# Changing a minibinder against a hemerythrin-like protein

The target is a hemerythrin-like domain-containing protein from Bacteroidota.

Target sequence: MALKRDEALQPLSRQHHQGLLVSLFLSNGLKKGVASKPMRDFILQFWQDDLLKHFEAEEQVLVPFAKPYAILEPLITRMLLEHQQIVLLINRINNEARAEQLETIKEFADKLEQHIRFEERELFEQMQISLSAEDMSVLNFAFSAQTEKDFCVRYPDKFWE

Starting binder sequence: NKEKEKGKEFVRKIVSAMGLSEKDVGKLSDSSKEFLKNLGKLPNPMPKLSDEKIIAVFDYKIKNTKDPELKKILKFVKEYLLQ

Here is the predicted structure of the unmutated complex.
Amino acid sequence: MALKRDEALQPLSRQHHQGLLVSLFLSNGLKKGVASKPMRDFILQFWQDDLLKHFEAEEQVLVPFAKPYAILEPLITRMLLEHQQIVLLINRINNEARAEQLETIKEFADKLEQHIRFEERELFEQMQISLSAEDMSVLNFAFSAQTEKDFCVRYPDKFWE
Amino acid sequence: NKEKEKGKEFVRKIVSAMGLSEKDVGKLSDSSKEFLKNLGKLPNPMPKLSDEKIIAVFDYKIKNTKDPELKKILKFVKEYLLQ
């Protein structure tokens, strides 16, 4: 039986669902032979509008709550490393010549999916086990006002269709 | 219920410390009222939360609010909890 995601983490998990869609749509664009520019613009807009803030919530809020628990330390370390790796890929996409961008787009799509699945399956699962009910209530409070429309709904150029 | 009553009492203390009446609270922005409602849902917020966690939560909320009224309230509550 799959465990329900704690209400406190649901806003972040909704953002993870959008990230999985971003990864899927990039993979579809690559299979269809879509030019690098529309996919690059999509990645950069996703970073600017959603992903940067998502990483900040995890790094600035979840990390202090995870710190007291030794079992969470390697998961947090992996999260932080993978965040850095994703940012490096975004920087490459922003700065590379077009001939190289398709390979970097594929790396970004794959890494983003793997990272999100790690967070859902390992990090968030262990946080729900380890954190007290009081800590989870405070996290729910911290994230309670997030109501923005889904990125993939807002984005106008549906290149993956 | 016991935790709900503690949360309500905590919010009443904060509202009083801000110098606001119940009528004044009714005049706050929707986001400020929602913040106070959510603050009152915390099961025992005042003495058990570490300073690091208070700072993390409130700095995050301050950074991510556009409402200048709510920003002022968030800063007040942060300092109240850290004193």

Every structure here is computed, and every statement about binding is drawn from those structures rather than from measurement.

## F35Y

Binder F35, in helix 3, packs against target F141. Changing it to tyrosine decreases predicted affinity. Y35 still meets F141, and binder V57 reaches target V138, but binder N38, L39 and L42 all lose their packing on F141. The added hydroxyl may disturb how the helix settles around that ring.

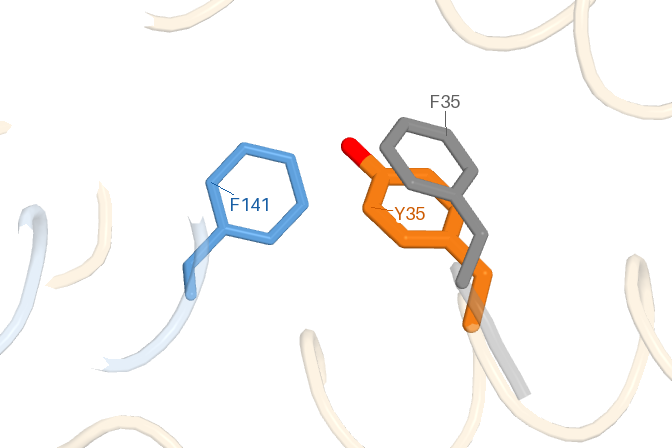
F35Y beside target F141, with the old side chain in gray, the new one in orange and target residues in blue. Dashes in these pictures mark polar contacts in a single prediction; a bond that most other predictions lack is treated as absent in the text.

## F35V

The same F35, resting on target F141, now becomes valine. Predicted affinity increases, and this variant becomes the baseline. V35 keeps the contact, so an aromatic ring is not required here. A compact hydrophobic side chain may fit more easily.

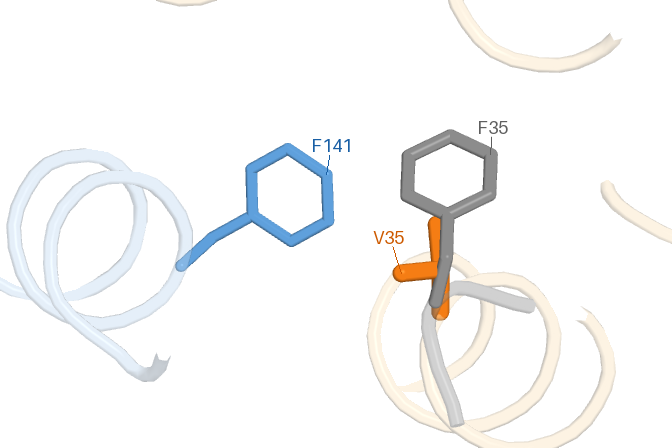
F35V with target F141.

## E52W/F58L/K61R

In binder helix 4, E52 packs on target P64 and forms a salt bridge with target K67. Binder F58 touches target F141, while binder K61 packs on F141 and A142 and hydrogen-bonds to the F141 backbone. Together, the changes are predicted to diminish binding sharply.

W52 keeps P64 but cannot form the salt bridge, L58 still touches F141, and R61 keeps the backbone bond while losing its packing on F141. Binder A56 also leaves target P64, although new contacts appear elsewhere. The lost charge pair is a plausible cost, but no change is isolated.

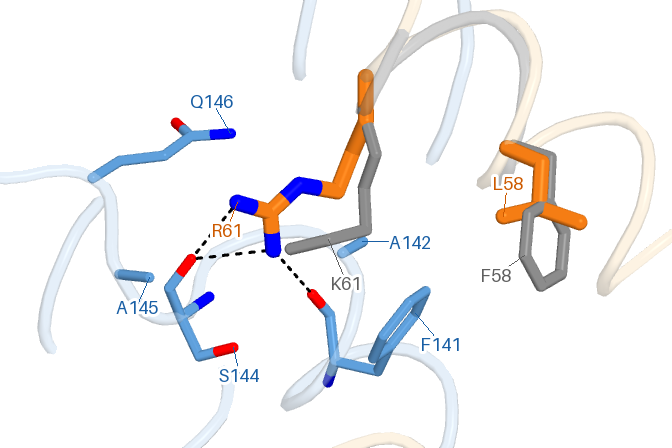
K61R and F58L with target F141, A142, S144, A145 and Q146.

## V57W

Binder V57, in helix 4, nestles among target F65, F141 and A142. With tryptophan there, predicted affinity decreases steeply, and the binder can no longer be placed reliably on the target. A space that suits valine probably cannot hold a bulky indole ring.

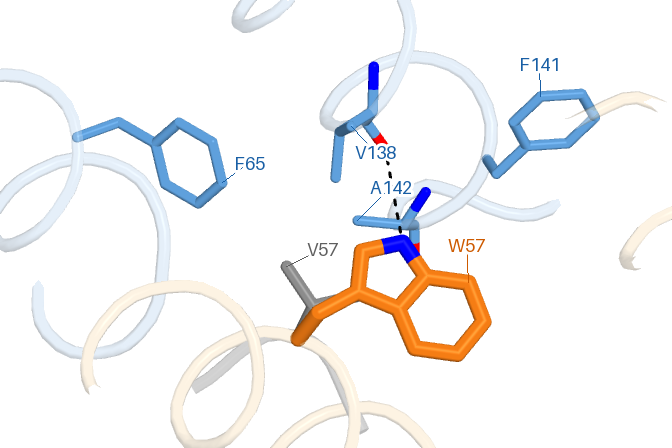
V57W with target F65, V138, F141 and A142.

## V35F/N38D/Y60F

Binder V35 and N38 both touch target F141, and binder Y60, in helix 4, lies across target A57, V61, A142 and F143. Predicted affinity holds about steady, so the baseline stays.

F35 and D38 keep F141, and D38 hydrogen-bonds to target S144. F60 retains its partners except A142, and binder P43 leaves target E134. Since valine earlier outperformed F35, the other changes may be offsetting its return.

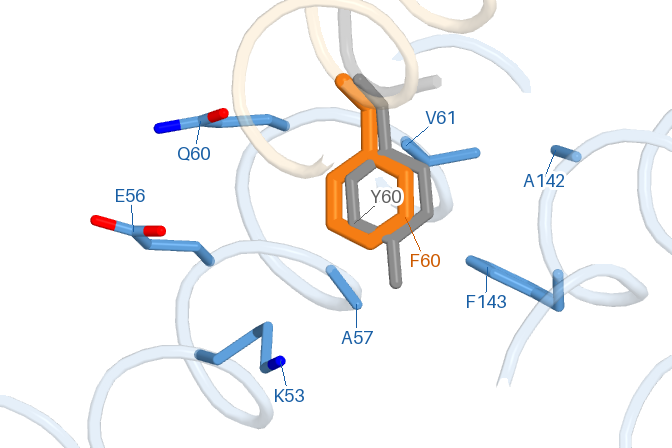
Y60F with target K53, E56, A57, Q60, V61, A142 and F143.

## N38D

Here binder N38, on target F141, changes alone. Aspartate makes little difference to predicted binding and is not kept. D38 packs on F141 as before, this time without a bond to target S144. The position seems to tolerate negative charge.

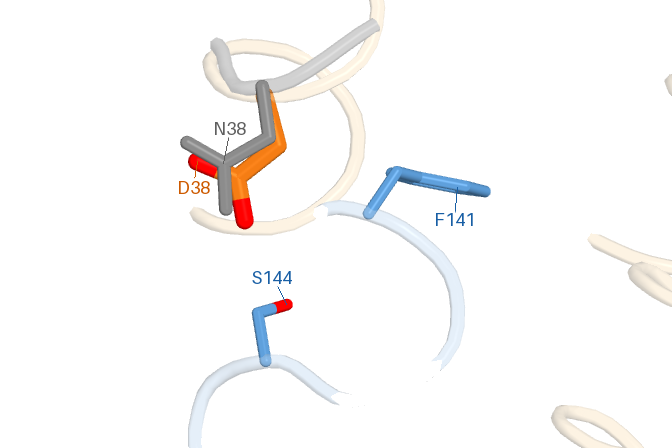
N38D with target F141 and S144.

## K61W

Binder K61 lays its chain along target F141 and A142 and donates a hydrogen bond to the F141 backbone. Tryptophan is predicted to diminish binding greatly. W61 keeps the packing, adds target A145 and bonds to the A142 backbone instead. These contacts do not explain the loss, though a rigid ring may be a poor substitute for flexible, charged lysine.

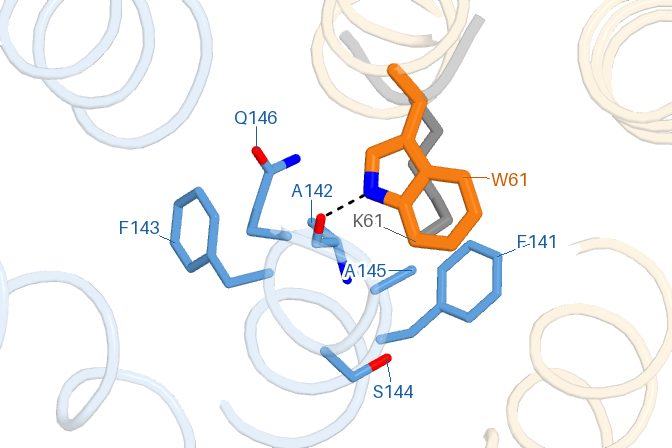
K61W with target F141, A142, F143, S144, A145 and Q146.

## L39F

Binder L39 is another helix 3 residue against target F141. Predicted affinity decreases when it becomes phenylalanine. F39 reaches F141, but binder V35 and N38 no longer do, and binder L42 leaves target V138. The larger ring seems to make its contact at its neighbors' expense.

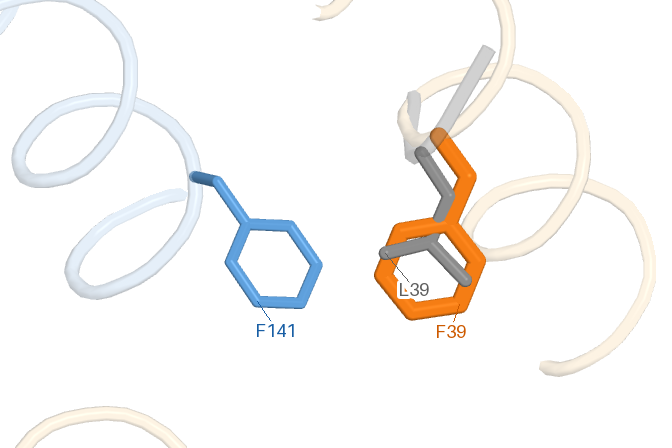
L39F with target F141.

## Y60K

The ring of binder Y60 covers target A57, V61, A142 and F143. Lysine in its place is predicted to diminish binding. K60 retains only V61, though binder V57 gains target V138. A narrow, charged side chain probably covers this hydrophobic patch less well than a flat ring.

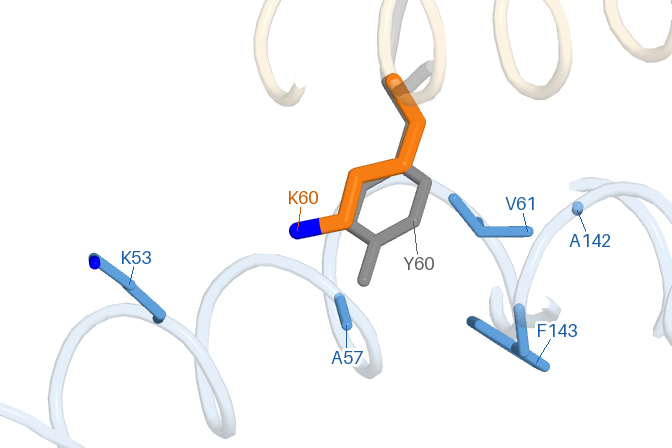
Y60K with target K53, A57, V61, A142 and F143.

## V11K/L39I/V57W

Binder V11, in helix 1, has no lasting contact with the target. Binder L39 touches target F141, and binder V57 sits among F65, F141 and A142. Predicted affinity decreases severely, and no dependable bound arrangement emerges. V57W did the same alone, so it is the likely cause, and little can be learned about the other changes.

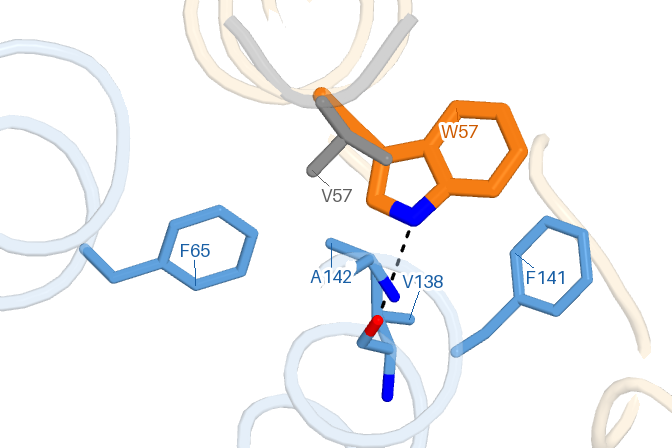
V57W with target F65, V138, F141 and A142.

## K63Y

Binder K63, in helix 4, forms a salt bridge with target E56. Tyrosine leaves predicted affinity essentially unchanged and is not carried forward. Y63 only grazes E56, suggesting that the bridge contributes little, as is common for charge pairs exposed to water.

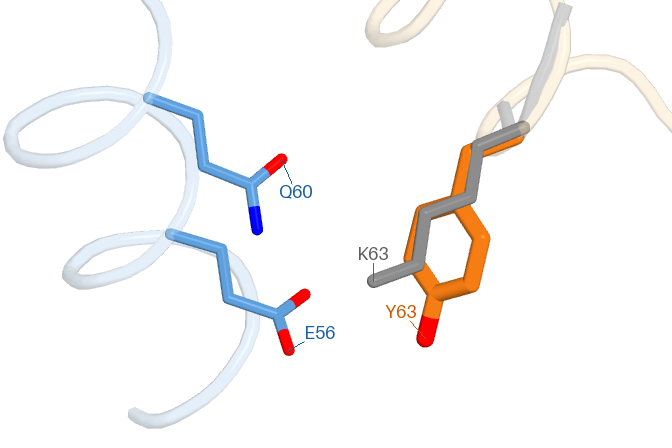
K63Y with target E56 and Q60.

## N38E

Binder N38, against target F141, now becomes glutamate. Predicted binding is about the same, and the baseline stands. E38 keeps F141 and hydrogen-bonds to target S144, while binder M46 gains F141 and binder L42 loses target V138. An added hydrogen bond need not help, because both partners must give up water to form it.

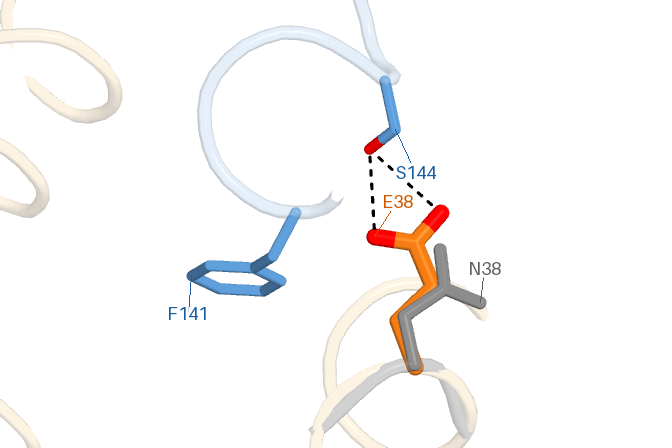
N38E with target F141 and S144.

## N38H/L39I/A56G

Binder N38 and L39 pack on target F141, and binder A56, in helix 4, rests on target P64. The combination is predicted to boost binding and becomes the baseline.

H38 and I39 both keep F141, while G56 just brushes target Q60 and V61. Binder K53 gains target P64, binder K61 bonds to target S144, and binder L42 loses target V138. Removing the alanine methyl may let helix 4 settle differently, but the gain belongs to the changes as a group.

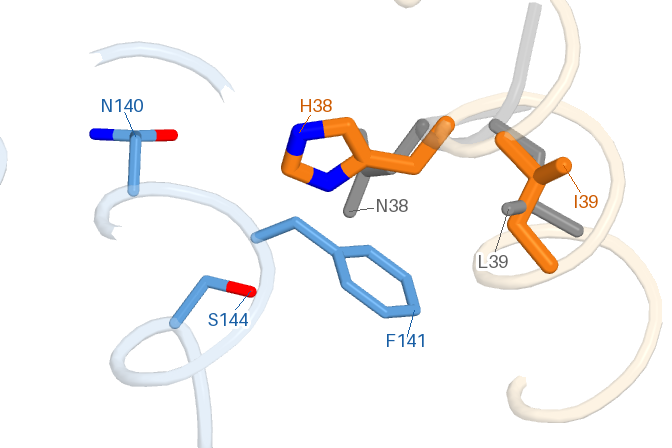
N38H and L39I with target N140, F141 and S144.

## P43S

Binder P43, in helix 3, touches target E134 and S137. With serine, predicted affinity increases, making this the new baseline. S43 has no persistent target contact, so the contacts do not account for the gain. Proline lacks a backbone NH and restricts its helix, and replacing it may relieve strain.

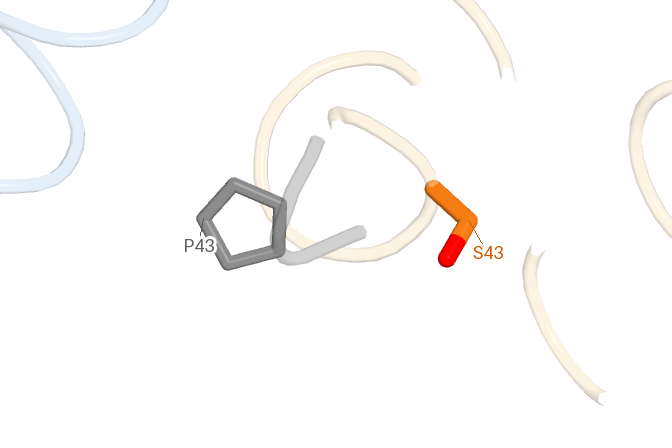
P43S, with the old binder overlaid on the new pose and no target residue near enough to draw.

## K27D/G40S/M46P

Binder K27, in helix 2, and G40, in helix 3, make no regular contact with the target, whereas binder M46 packs on target F141. This variant is predicted to diminish binding heavily.

None of the new residues holds a steady contact. Binder P45 loses target E134 and V138, and binder L42 shifts from target S137 to V138. Binder K53 gains a salt bridge with target D135, and binder K61 gains target A142. A proline next to P45 may distort the end of helix 3, though M46P is not tested alone.

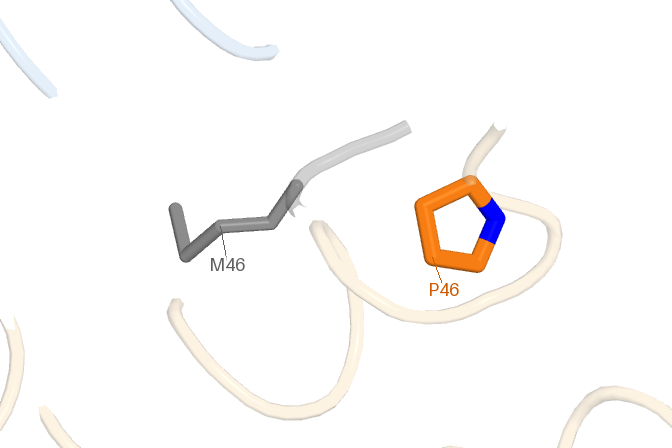
M46P, with the old binder overlaid on the new pose and no target residue near enough to draw.

## F58M

Binder F58 packs on target F141 from helix 4. Predicted affinity barely moves with methionine, and F58 stays. M58 hardly reaches F141, while binder V57 gains target V138 and binder K61 gains A142. These neighbors may compensate for the missing ring.

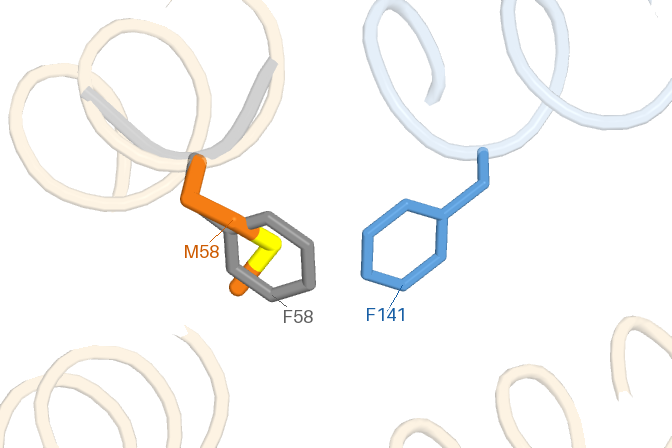
F58M with target F141.

## Y60W

In the current baseline, binder Y60 covers target A57, V61 and F143. Tryptophan yields similar predicted affinity and is not adopted. W60 keeps those partners and extends to target K53 and E56. Binder N64 also reaches target K53, and binder K53 pairs with target D135. Covering the hydrophobic patch seems to matter more than reaching its charged rim.

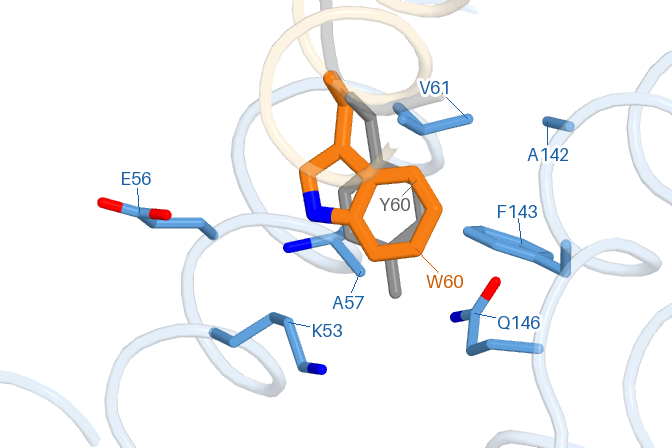
Y60W with target K53, E56, A57, V61, A142, F143 and Q146.

## L49T

Binder L49, in the loop before helix 4, packs on target F65 and V138. Threonine decreases predicted affinity. T49 loses F65 and scarcely touches V138, even as binder K53 pairs with target D135 and binder K61 gains A142. The shorter, more polar side chain probably leaves this hydrophobic spot underfilled.

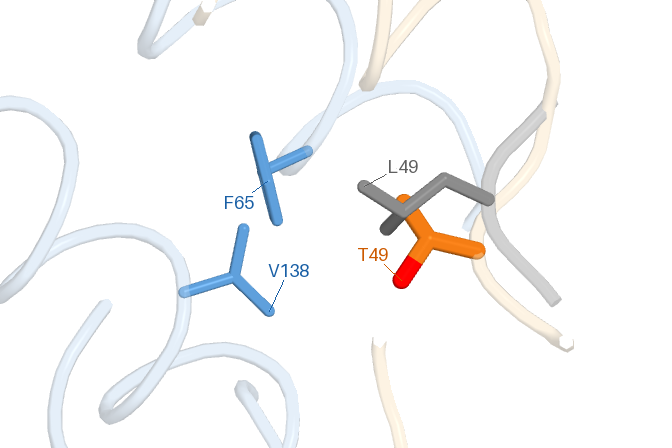
L49T with target F65 and V138.

## The final design

The best design carries F35V/N38H/L39I/P43S/A56G. Its predicted affinity is far higher than that of the starting binder, and its interface is modelled with confidence.

Final binder sequence: NKEKEKGKEFVRKIVSAMGLSEKDVGKLSDSSKEVLKHIGKLSNPMPKLSDEKIIGVFDYKIKNTKDPELKKILKFVKEYLLQ

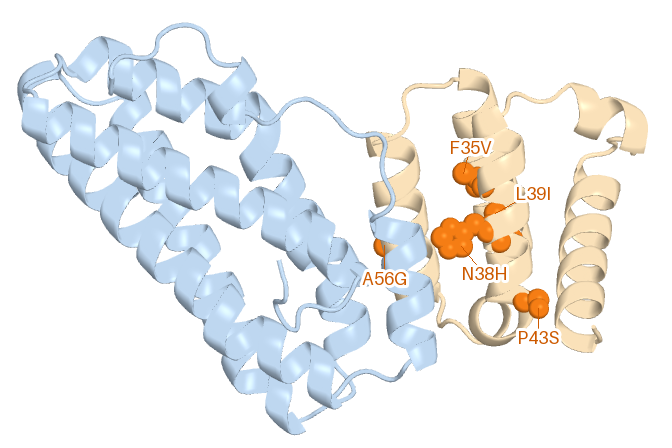
The final complex, with the target in pale blue, the binder in pale orange and side chains that differ from the start as orange spheres.

## What this target wants

The predictions favor a close hydrophobic fit around target F141, surrounded by binder V35, H38, I39, L42, M46, V57, F58 and K61. Compact aliphatic side chains suit binder positions 35, 39 and 57, and lysine suits 61, where it bonds to the target backbone and S144. They also favor leucine at binder 49, against target F65 and V138, and an aromatic ring at binder 60, over target A57, V61 and F143. Serine is preferred to proline at binder 43, while H38, I39 and G56 are supported only as a set.

Binder positions 38, 58 and 63 tolerate some variety. The salt bridge from binder E52 to target K67 may be worth keeping, although it is never tested alone. The predictions argue most strongly against tryptophan at binder 57 or 61, and also against Y35, F39, T49, K60 and, less certainly, P46. Throughout, they favor a side chain that fits with its neighbors over one that simply touches more of the target.